The target was a DUF1327 domain-containing protein from Enterobacteriaceae.

Target sequence: MYKVKVTYILPEGDLVRVAVCAVKEDGSQIFQMEIQSPYEKGKSLDAYEQAAIEQYISTVSDIAASAQSAPAEPEVAEASAKK

Starting nanobody, numbered sequentially along the chain: EVQLLESGGGLVQAGDSLRLSCAASGRTFSILAYGWFRQAPGKEREFVAAISGDGGSTYYADSVKGRFTISRDNAKNTVYLQMNSLKPEDTAIYYCAADYYLVGSYSRDSDWWDYWGQGTQVTVSS

Predicted complex (target, then binder):
């Protein structure tokens, strides 16, 4: 089970960069993504965070849906991913 | 910020029905998961029910399954708990909780929910 959390928020010029990840109950963090929004005067940090979380959840859902289209190919054609 | 307000608690007799409401502020309706928890005197807060952000998945504690129904009305930003066939054992303060979970995710652990209402008392007499 995964909860979504903001890891950092960074205003930078005319953008606000918000990093978001998924967290399991055991503390594992995965799928960190950075969501960028245009800076808006008067908009609260909480509003930037909420919007980024909304986009993160939507994006992860889209990726999961795309992955279902190829369930028979979990391994790489080029299994050389070595160490 | 997510703010939650429960209502609909009261004193009822065993076998009665009661509907709890949880009004959420802001535009949280489409992505938040919601849960109901309850706490009886001297006990830990326990999971009752949860509903996913898209409303497609519902989850219940075994003790309430078949008697309680969680639902949501996105137009009103409100989550409901319909409680049927109430028993004295259902007597507790009922809390609404919310958080940002991935679709199909939730937790039965109250420590894994960050947003809480103040609670509403439900008392079921025999």
């Amino acid at each position: 089970m995964y909860k979504v959390k903001v890891t950092y928020i960074l205003p930078e010029g005319d953008l606000v960069r918000v990093a978001v990840c998924a967290v399991k109950e055991d503390g594992s963090q995965i799928f960190q993504m950075e969501i960028q929004s245009p800076y808006e005067k008067g908009k609260s940090l909480d509003a930037y965070e909420q919007a980024a979380i909304e986009q993160y959840i939507s994006t992860v859902s889209d990726i999961a849906a795309s992955a279902q289209s190829a369930p028979a190919e979990p391994e790489v054609a080029e299994a050389s991913a070595k160490k | 910020e997510v703010q939650l307000l429960e209502s609909g608690g009261g004193l009822v007799q065993a076998g009665d029905s009661l509907r709890l409401s949880c009004a959420a502020s802001g535009r949280t309706f489409s992505i938040l998961a919601y849960g109901w928890f309850r706490q009886a005197p001297g006990k830990e807060r326990e999971f009752v029910a949860a509903i996913s952000g898209d409303g497609g998945s519902t989850y219940y504690a075994d003790s309430v399954k078949g008697r309680f129904t969680i639902s949501r009305d996105n137009a009103k930003n409100t989550v409901y708990l319909q409680m049927n066939s109430l028993k004295p054992e259902d007597t507790a303060i009922y809390y609404c909780a919310a958080d940002y979970y991935l679709v199909g995710s939730y937790s039965r652990d109250s420590d894994w929910w960050d947003y809480w209402g103040q609670g509403t008392q439900v008392t079921v007499s025999s």

All structures and binding effects described here were computed, and however reasonable they seem, none was measured.

## Design 1: V103G

V103G removed a side chain in the binder's CDR3 loop that only grazed Ile57 and Ser61 on the target's helical face. Predicted affinity was essentially unchanged, and the starting nanobody remained the baseline. Gly103 made no lasting contact, and nearby binder residues lost some packing, including that of Leu102 against target Val60. The valine apparently contributed little.

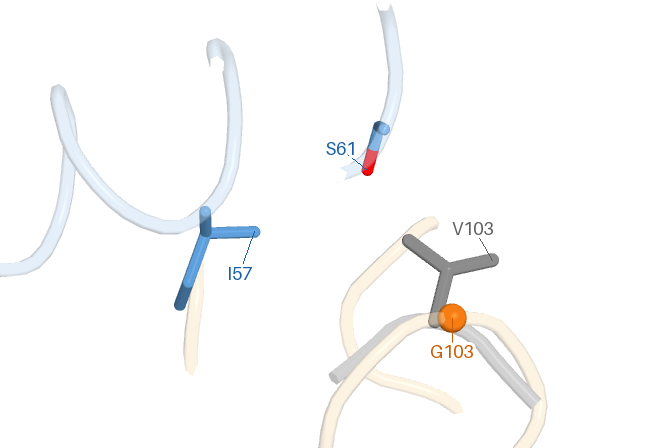
V103G beside target Ile57 and Ser61, with the old side chain in gray, the new residue in orange and the target's residues in blue. Here and below, any dashes link polar atoms that lie close in one sampled model; a bond that most other predictions lack is treated as absent in the text.

## Design 2: Y100V/D114F

Y100V/D114F altered two CDR3 residues. Tyr100 had packed against target Ile53 and shared a main-chain hydrogen bond with target Val4, while Asp114 had formed a salt bridge with target Lys3. The pair underperformed in silico and was dropped. No reliable complex emerged, so the loss could have reflected the missing ring, the missing charge or both.

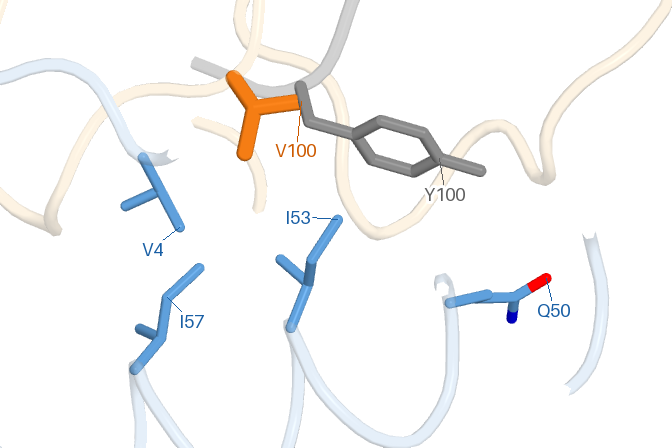
Y100V with target Val4, Gln50, Ile53 and Ile57.

## Design 3: Y100V

Y100V alone removed the ring that lay against target Ile53 and left binder Asp114 in place. The predicted loss was large, and the binding mode was again uncertain. Valine can still form main-chain hydrogen bonds, which suggested that the tyrosine side chain itself mattered, perhaps for its reach to the helical face. Why the double mutation had cost less was unexplained.

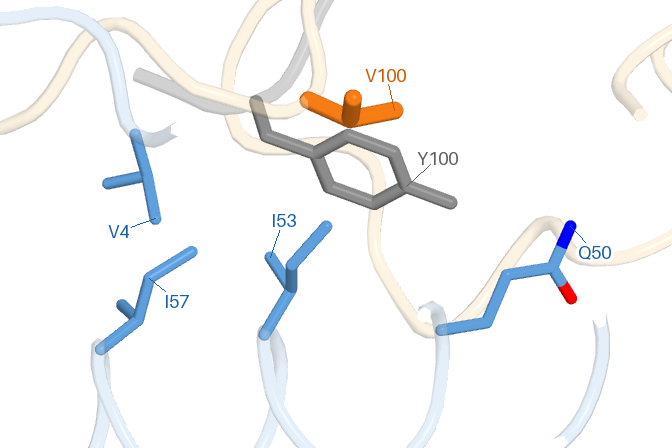
Y100V overlaid on the baseline complex, near target Val4, Ile53 and Ile57.

## Design 4: Y34F/W112F

Y34F/W112F changed binder Tyr34, a CDR1 residue without a steady target contact, and Trp112, a CDR3 residue lying against target Lys3, Val23, Lys24 and Glu25. Predicted affinity was higher, and both mutations entered the baseline. Phe112 touched the same residues as the tryptophan, while Phe34 stayed out of the interface. The smaller ring may have fitted this patch better, but the contacts did not explain the gain, and neither mutation was tested alone.

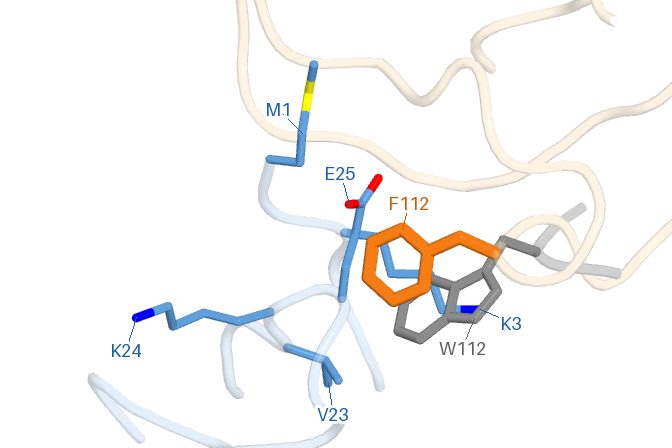
W112F against target Lys3, Val23, Lys24 and Glu25.

## Design 5: S105I

S105I replaced a CDR3 serine that was hydrogen-bonded to the backbone of target Tyr2. The mutation was predicted to be very harmful, and the nanobody could not be placed with confidence. Isoleucine has no hydroxyl to offer, and its branched side chain may also have crowded a close approach to the target's main chain.

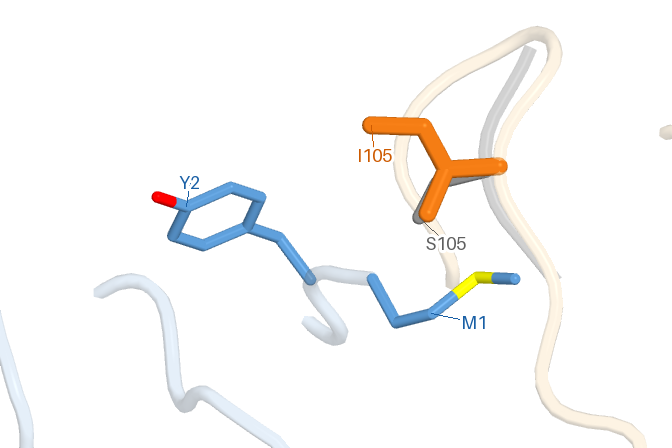
S105I superimposed on the baseline complex, beside target Met1 and Tyr2.

## Design 6: Y100P

Y100P put proline at the binder position that paired with the backbone of target Val4 and touched Ile53. Predicted affinity was far lower, with no dependable model of the complex. Proline lacks an amide hydrogen and restricts the main chain, so it probably disturbed the backbone pairing as well as removing the aromatic ring.

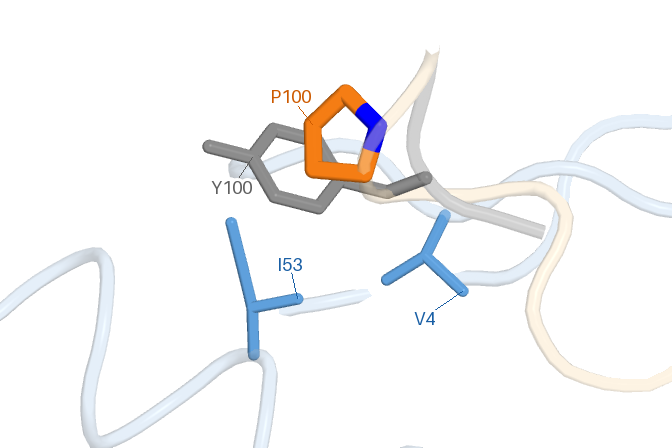
Y100P placed on the baseline complex, next to target Val4 and Ile53.

## Design 7: S107Y/F112Q

In S107Y/F112Q, the binder gave up Ser107, a hydrogen-bond partner of target Glu25, and Phe112, which covered target Lys3 and Val23 through Glu25. The combination was expected to reduce affinity sharply. Its contacts could not be assigned. Tyrosine may have been too bulky, and glutamine may have been a poor substitute for a flat, nonpolar ring, but the two effects were not separable.

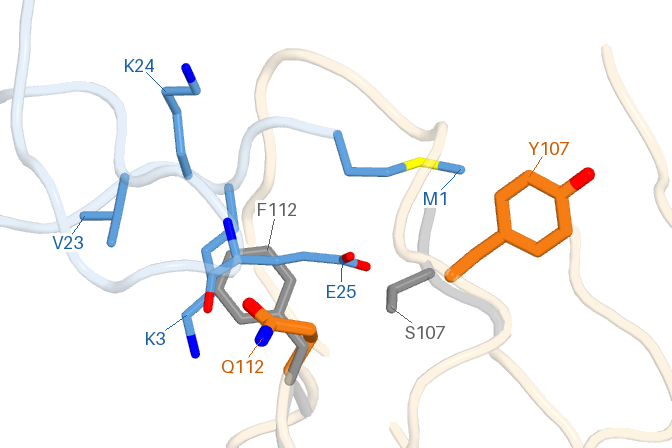
S107Y/F112Q overlaid on the baseline complex, with target Met1, Lys3, Val23, Lys24 and Glu25.

## Design 8: G53H/Y101F

G53H/Y101F changed binder Gly53, which made no steady contact from CDR2, and binder Tyr101, which rested against target Tyr2 and Lys3. The result was a predicted gain, and both mutations were carried forward.

His53 made no steady contact either, and Phe101 retained only the packing on Lys3. Elsewhere, binder Arg27 met target Gln50, binder Thr28 hydrogen-bonded to target Glu54, and binder Phe112 gained a backbone hydrogen bond to Lys3, although binder Leu102 lost contact with target Tyr56. These scattered changes suggested a small resettling of the interface, which this design alone could not attribute to either mutation.

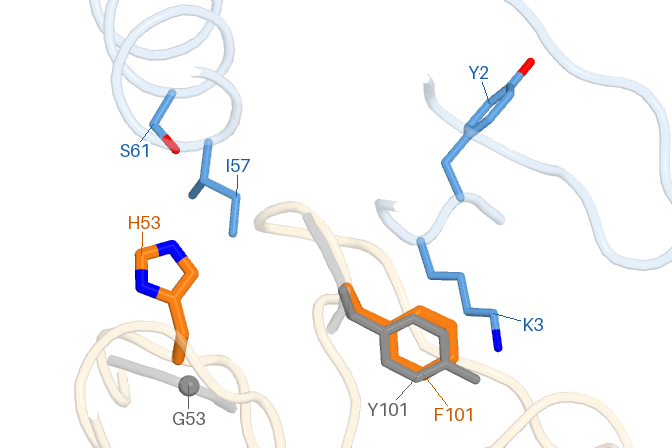
G53H/Y101F with target Tyr2, Lys3, Ile57 and Ser61.

## Design 9: S107M

S107M exchanged the binder serine that both touched and hydrogen-bonded to target Glu25. It underperformed badly in silico and yielded no convincing bound arrangement. Methionine cannot replace a hydroxyl as a donor to a carboxylate. Together with the earlier design containing Tyr107, the result suggested that this position needed to be small as well as polar.

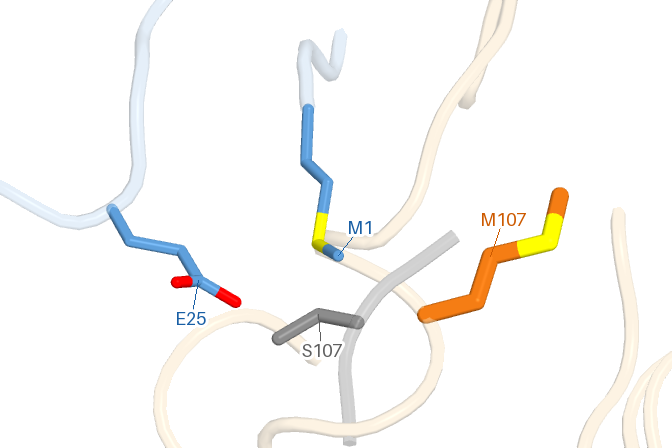
S107M mapped onto the baseline complex, near target Met1 and Glu25.

## Design 10: F101Y

F101Y restored the hydroxyl to the binder ring that packed against target Lys3, leaving binder His53 in place. Predicted affinity was lower, so Phe101 was kept. Tyr101 regained its contact with target Tyr2, as did binder Ser105, yet the added packing brought no benefit. This reversal isolated a preference for phenylalanine, possibly because the hydroxyl had to shed water without gaining a hydrogen bond to the target.

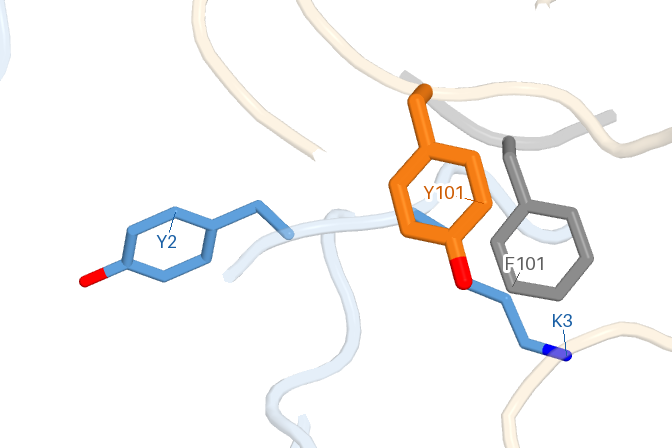
F101Y beside target Tyr2 and Lys3.

## Design 11: D109K/D114Q

D109K/D114Q removed two acidic groups from CDR3. Asp109 had only brushed target Glu25, whereas Asp114 had been paired with target Lys3. A large predicted loss followed, and the bound geometry was unresolved. Removal of the salt bridge was a plausible cause, although the charge reversal at position 109 could also have unsettled the loop.

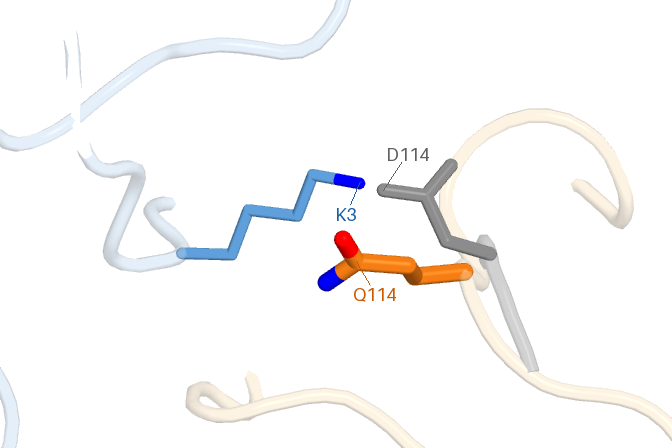
D114Q superimposed on the baseline complex, next to target Lys3.

## Design 12: V103L

V103L lengthened a CDR3 side chain that had no persistent target contact in the baseline. The design outperformed that baseline in silico and replaced it. Leu103 packed against target Val60 and Ala64, with no other contacts changed. The extra carbon probably let it cover a nonpolar patch beyond valine's reach, which would also explain why trimming valine to glycine had been harmless in the predictions.

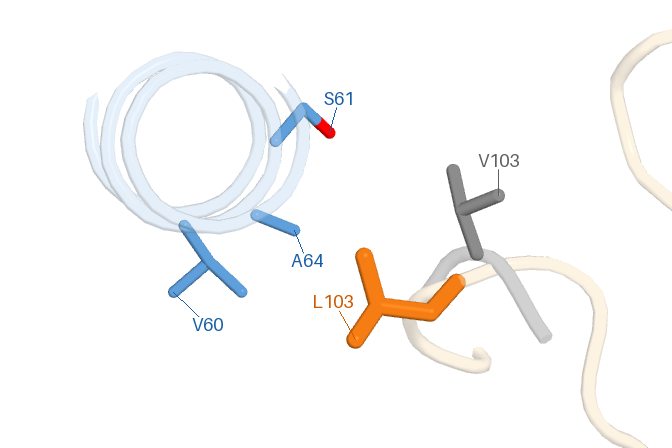
V103L with target Val60, Ser61 and Ala64.

## Design 13: Y106G/D114G

Y106G/D114G stripped the side chains from binder Tyr106, in marginal contact with target Met1, and binder Asp114, a salt-bridge partner of target Lys3. Predicted affinity was much lower. The glycines only skimmed those target residues, and the salt bridge was gone. Binder Phe101 picked up Met1, but binder Ser105 lost its hydrogen bond to target Tyr2, and binder Phe112 lost its backbone bond to Lys3 and its packing on target Val23. Besides removing a charge, the glycines may have made CDR3 too flexible.

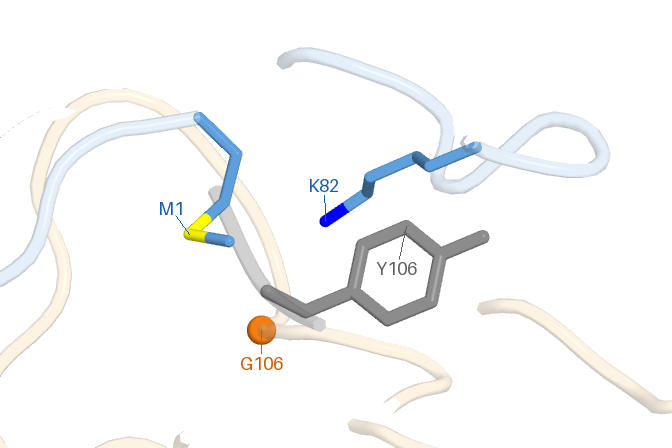
Y106G near target Met1 and Lys82, with the baseline binder laid onto the new complex.

## Design 14: F101N

F101N substituted a small amide for the binder ring lying against target Lys3. It was predicted to be strongly harmful, and no trustworthy placement was found. Lysine has a hydrocarbon stem beneath its charged tip, and asparagine was probably too short and polar to cover it. Phenylalanine had thus fared better than either more polar alternative.

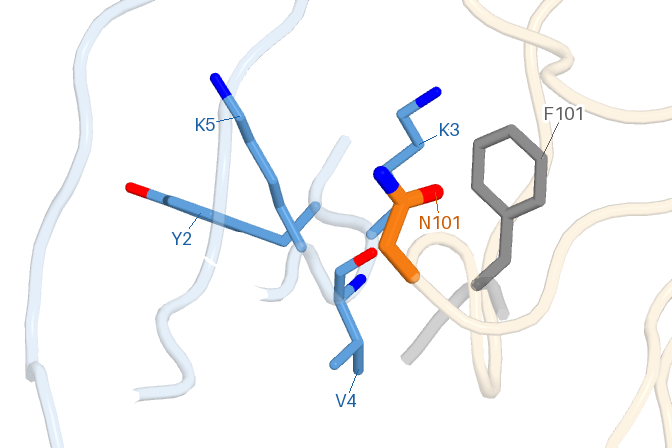
F101N overlaid on the baseline complex, along target Tyr2, Lys3, Val4 and Lys5.

## Design 15: L102T/Y106L

L102T/Y106L changed binder Leu102, which nestled among target Tyr2, Val4, Ile57 and Val60, and binder Tyr106, which grazed target Met1. The predicted loss was severe. Thr102 preserved leucine's main-chain hydrogen bond with Tyr2 but packed only against Val4, while Leu106 remained peripheral. Binder Leu103 lost target Ala64 and binder Ser105 lost its hydrogen bond, and new packing around Met1 and Tyr2 did not compensate. An underfilled hydrophobic site seemed the likeliest cause, though Y106L may have contributed.

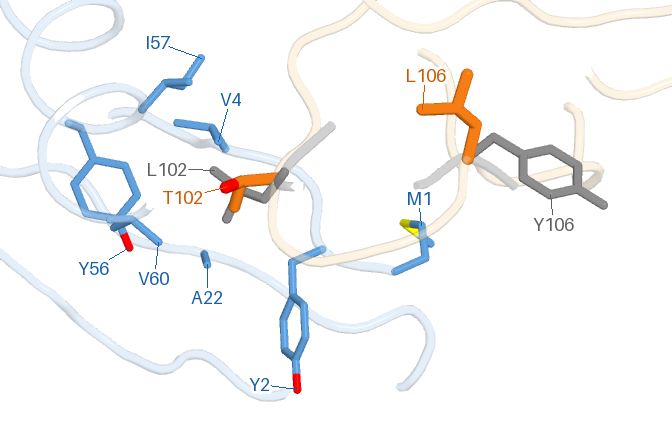
L102T/Y106L among target Met1, Tyr2, Val4, Ile57 and Val60.

## Design 16: R27K/L102F

R27K/L102F replaced binder Arg27, which formed salt bridges with target Asp46 and Glu49 and leaned on Gln50, and enlarged the binder leucine set among target Tyr2, Val4, Ile57 and Val60. The pair was expected to reduce affinity greatly, and its interface could not be modelled reliably. A rigid ring may have overfilled the leucine's site, or lysine may have been unable to span both carboxylates as arginine did.

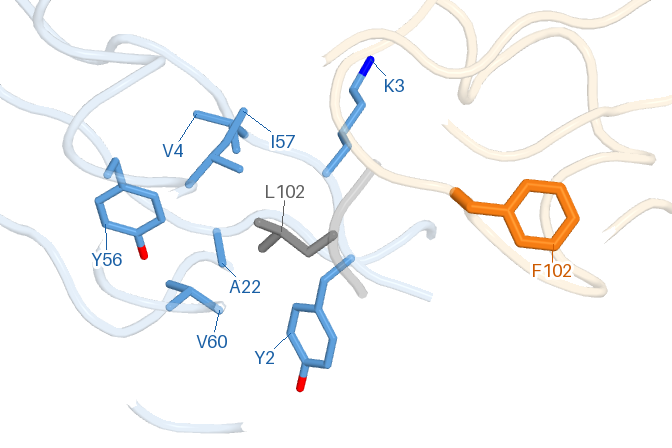
L102F placed on the baseline complex, among target Tyr2, Val4, Tyr56, Ile57 and Val60.

## Design 17: G26K/T28D

G26K/T28D introduced two charges into CDR1. Gly26 had lightly touched target Asp46 and Gln50, and Thr28 had hydrogen-bonded to target Gln50 and Glu54. Together the mutations were predicted to be harmful. Lys26 found no stable partner, and binder Arg27 lost its salt bridge to target Glu49. Asp28 still engaged Gln50 but lacked the backbone bond to it and the bond to Glu54, whose negative charge may have repelled the aspartate.

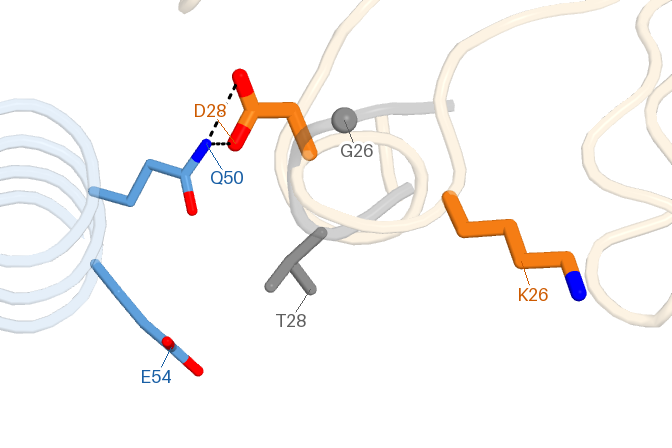
G26K/T28D with target Gln50 and Glu54.

## Design 18: R27P/Y106G

R27P/Y106G removed the binder arginine paired with target Asp46 and Glu49, along with the binder tyrosine at the edge of target Met1. The design underperformed by a wide margin in silico. Pro27 kept only the packing on target Gln50, and Gly106 hardly met the target. Binder Thr28 lost hydrogen bonds and binder Leu103 left target Val60, although binder Phe101 gained Met1. The missing salt bridges probably mattered, but Y106G had appeared in another large predicted loss and could have shared the blame.

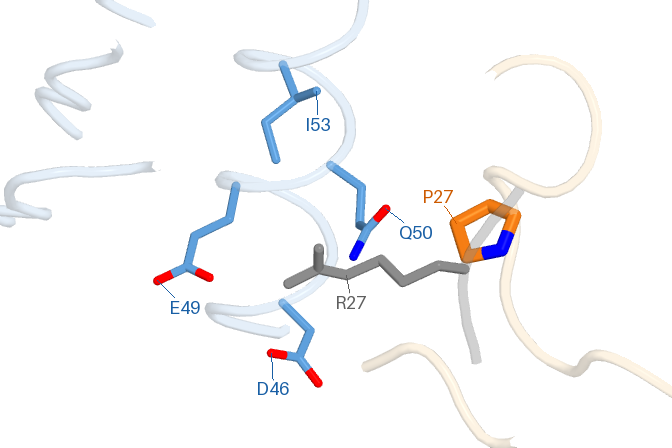
R27P beside target Asp46, Glu49, Gln50 and Ile53.

## Design 19: T28Q/D99E

T28Q/D99E lengthened two polar binder residues: Thr28, bonded to target Gln50 and Glu54, and Asp99, which packed against target Lys3 and formed a salt bridge with it. Predicted affinity was lower, and the baseline stood. Glu99 preserved the aspartate's interactions, whereas Gln28 retained only the backbone bond to Gln50. This pointed to the loss of threonine's well-placed hydroxyl, without excluding a cost from the longer acid.

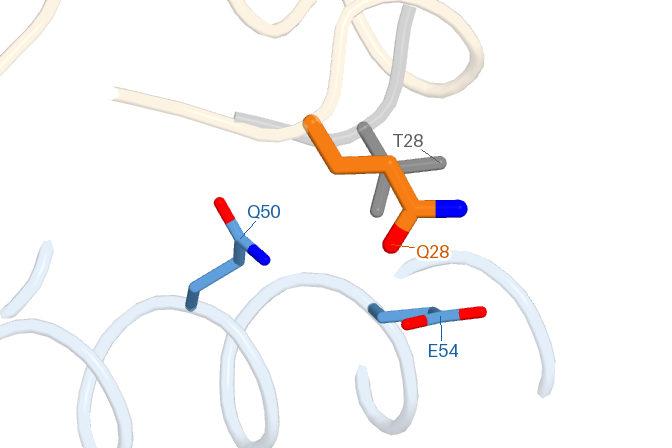
T28Q next to target Gln50 and Glu54.

## What the predictions favored

Design 12 was the best overall, carrying Y34F/G53H/Y101F/V103L/W112F. Its predicted affinity was far higher than that of the starting nanobody, and its interface was modelled with moderate confidence.

Final sequence: EVQLLESGGGLVQAGDSLRLSCAASGRTFSILAFGWFRQAPGKEREFVAAISHDGGSTYYADSVKGRFTISRDNAKNTVYLQMNSLKPEDTAIYYCAADYFLLGSYSRDSDFWDYWGQGTQVTVSS

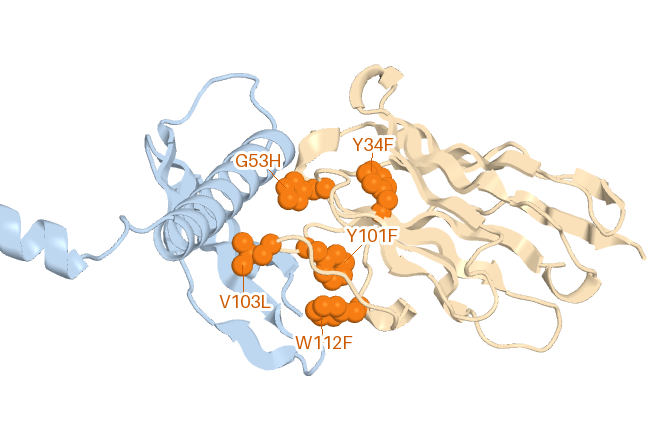
The whole final complex, with the target in pale blue, the binder in pale orange and the side chains that differ from the start as orange spheres.

The predictions favored a CDR3 that paired its backbone with the target's N-terminal segment, Tyr100 with Val4 and Leu102 with Tyr2, while presenting hydrophobic side chains to the helical face. The preferred binder residues were an aromatic tyrosine at 100 against target Ile53 and Ile57, leucine at 102 between the N-terminal segment and the helical face, and leucine at 103, long enough to reach target Val60 and Ala64.

Around target Lys3, the favored binder matched both parts of the lysine, with Asp99 and Asp114 for its charge and Phe101 and Phe112 for nonpolar packing. Small hydroxyl-bearing residues suited the polar sites: binder Ser105 at the backbone of target Tyr2, Ser107 at target Glu25, and Thr28 at target Gln50 and Glu54. Binder Arg27 complemented the acidic target pair Asp46 and Glu49. Binder Phe34 and His53 made no steady contacts, and their individual value remained unknown.

The predictions argued most directly against valine or proline at binder position 100, more polar residues at 101, and bulky nonpolar residues at 105 or 107. With less certainty, because the mutations came in pairs, they also disfavored neutralizing Asp114, resizing Leu102, making position 112 polar, and replacing Arg27, Thr28 or Tyr106. The clearest predicted gain from a single mutation came from extending a largely idle side chain onto nearby hydrophobic surface while leaving the established contacts intact.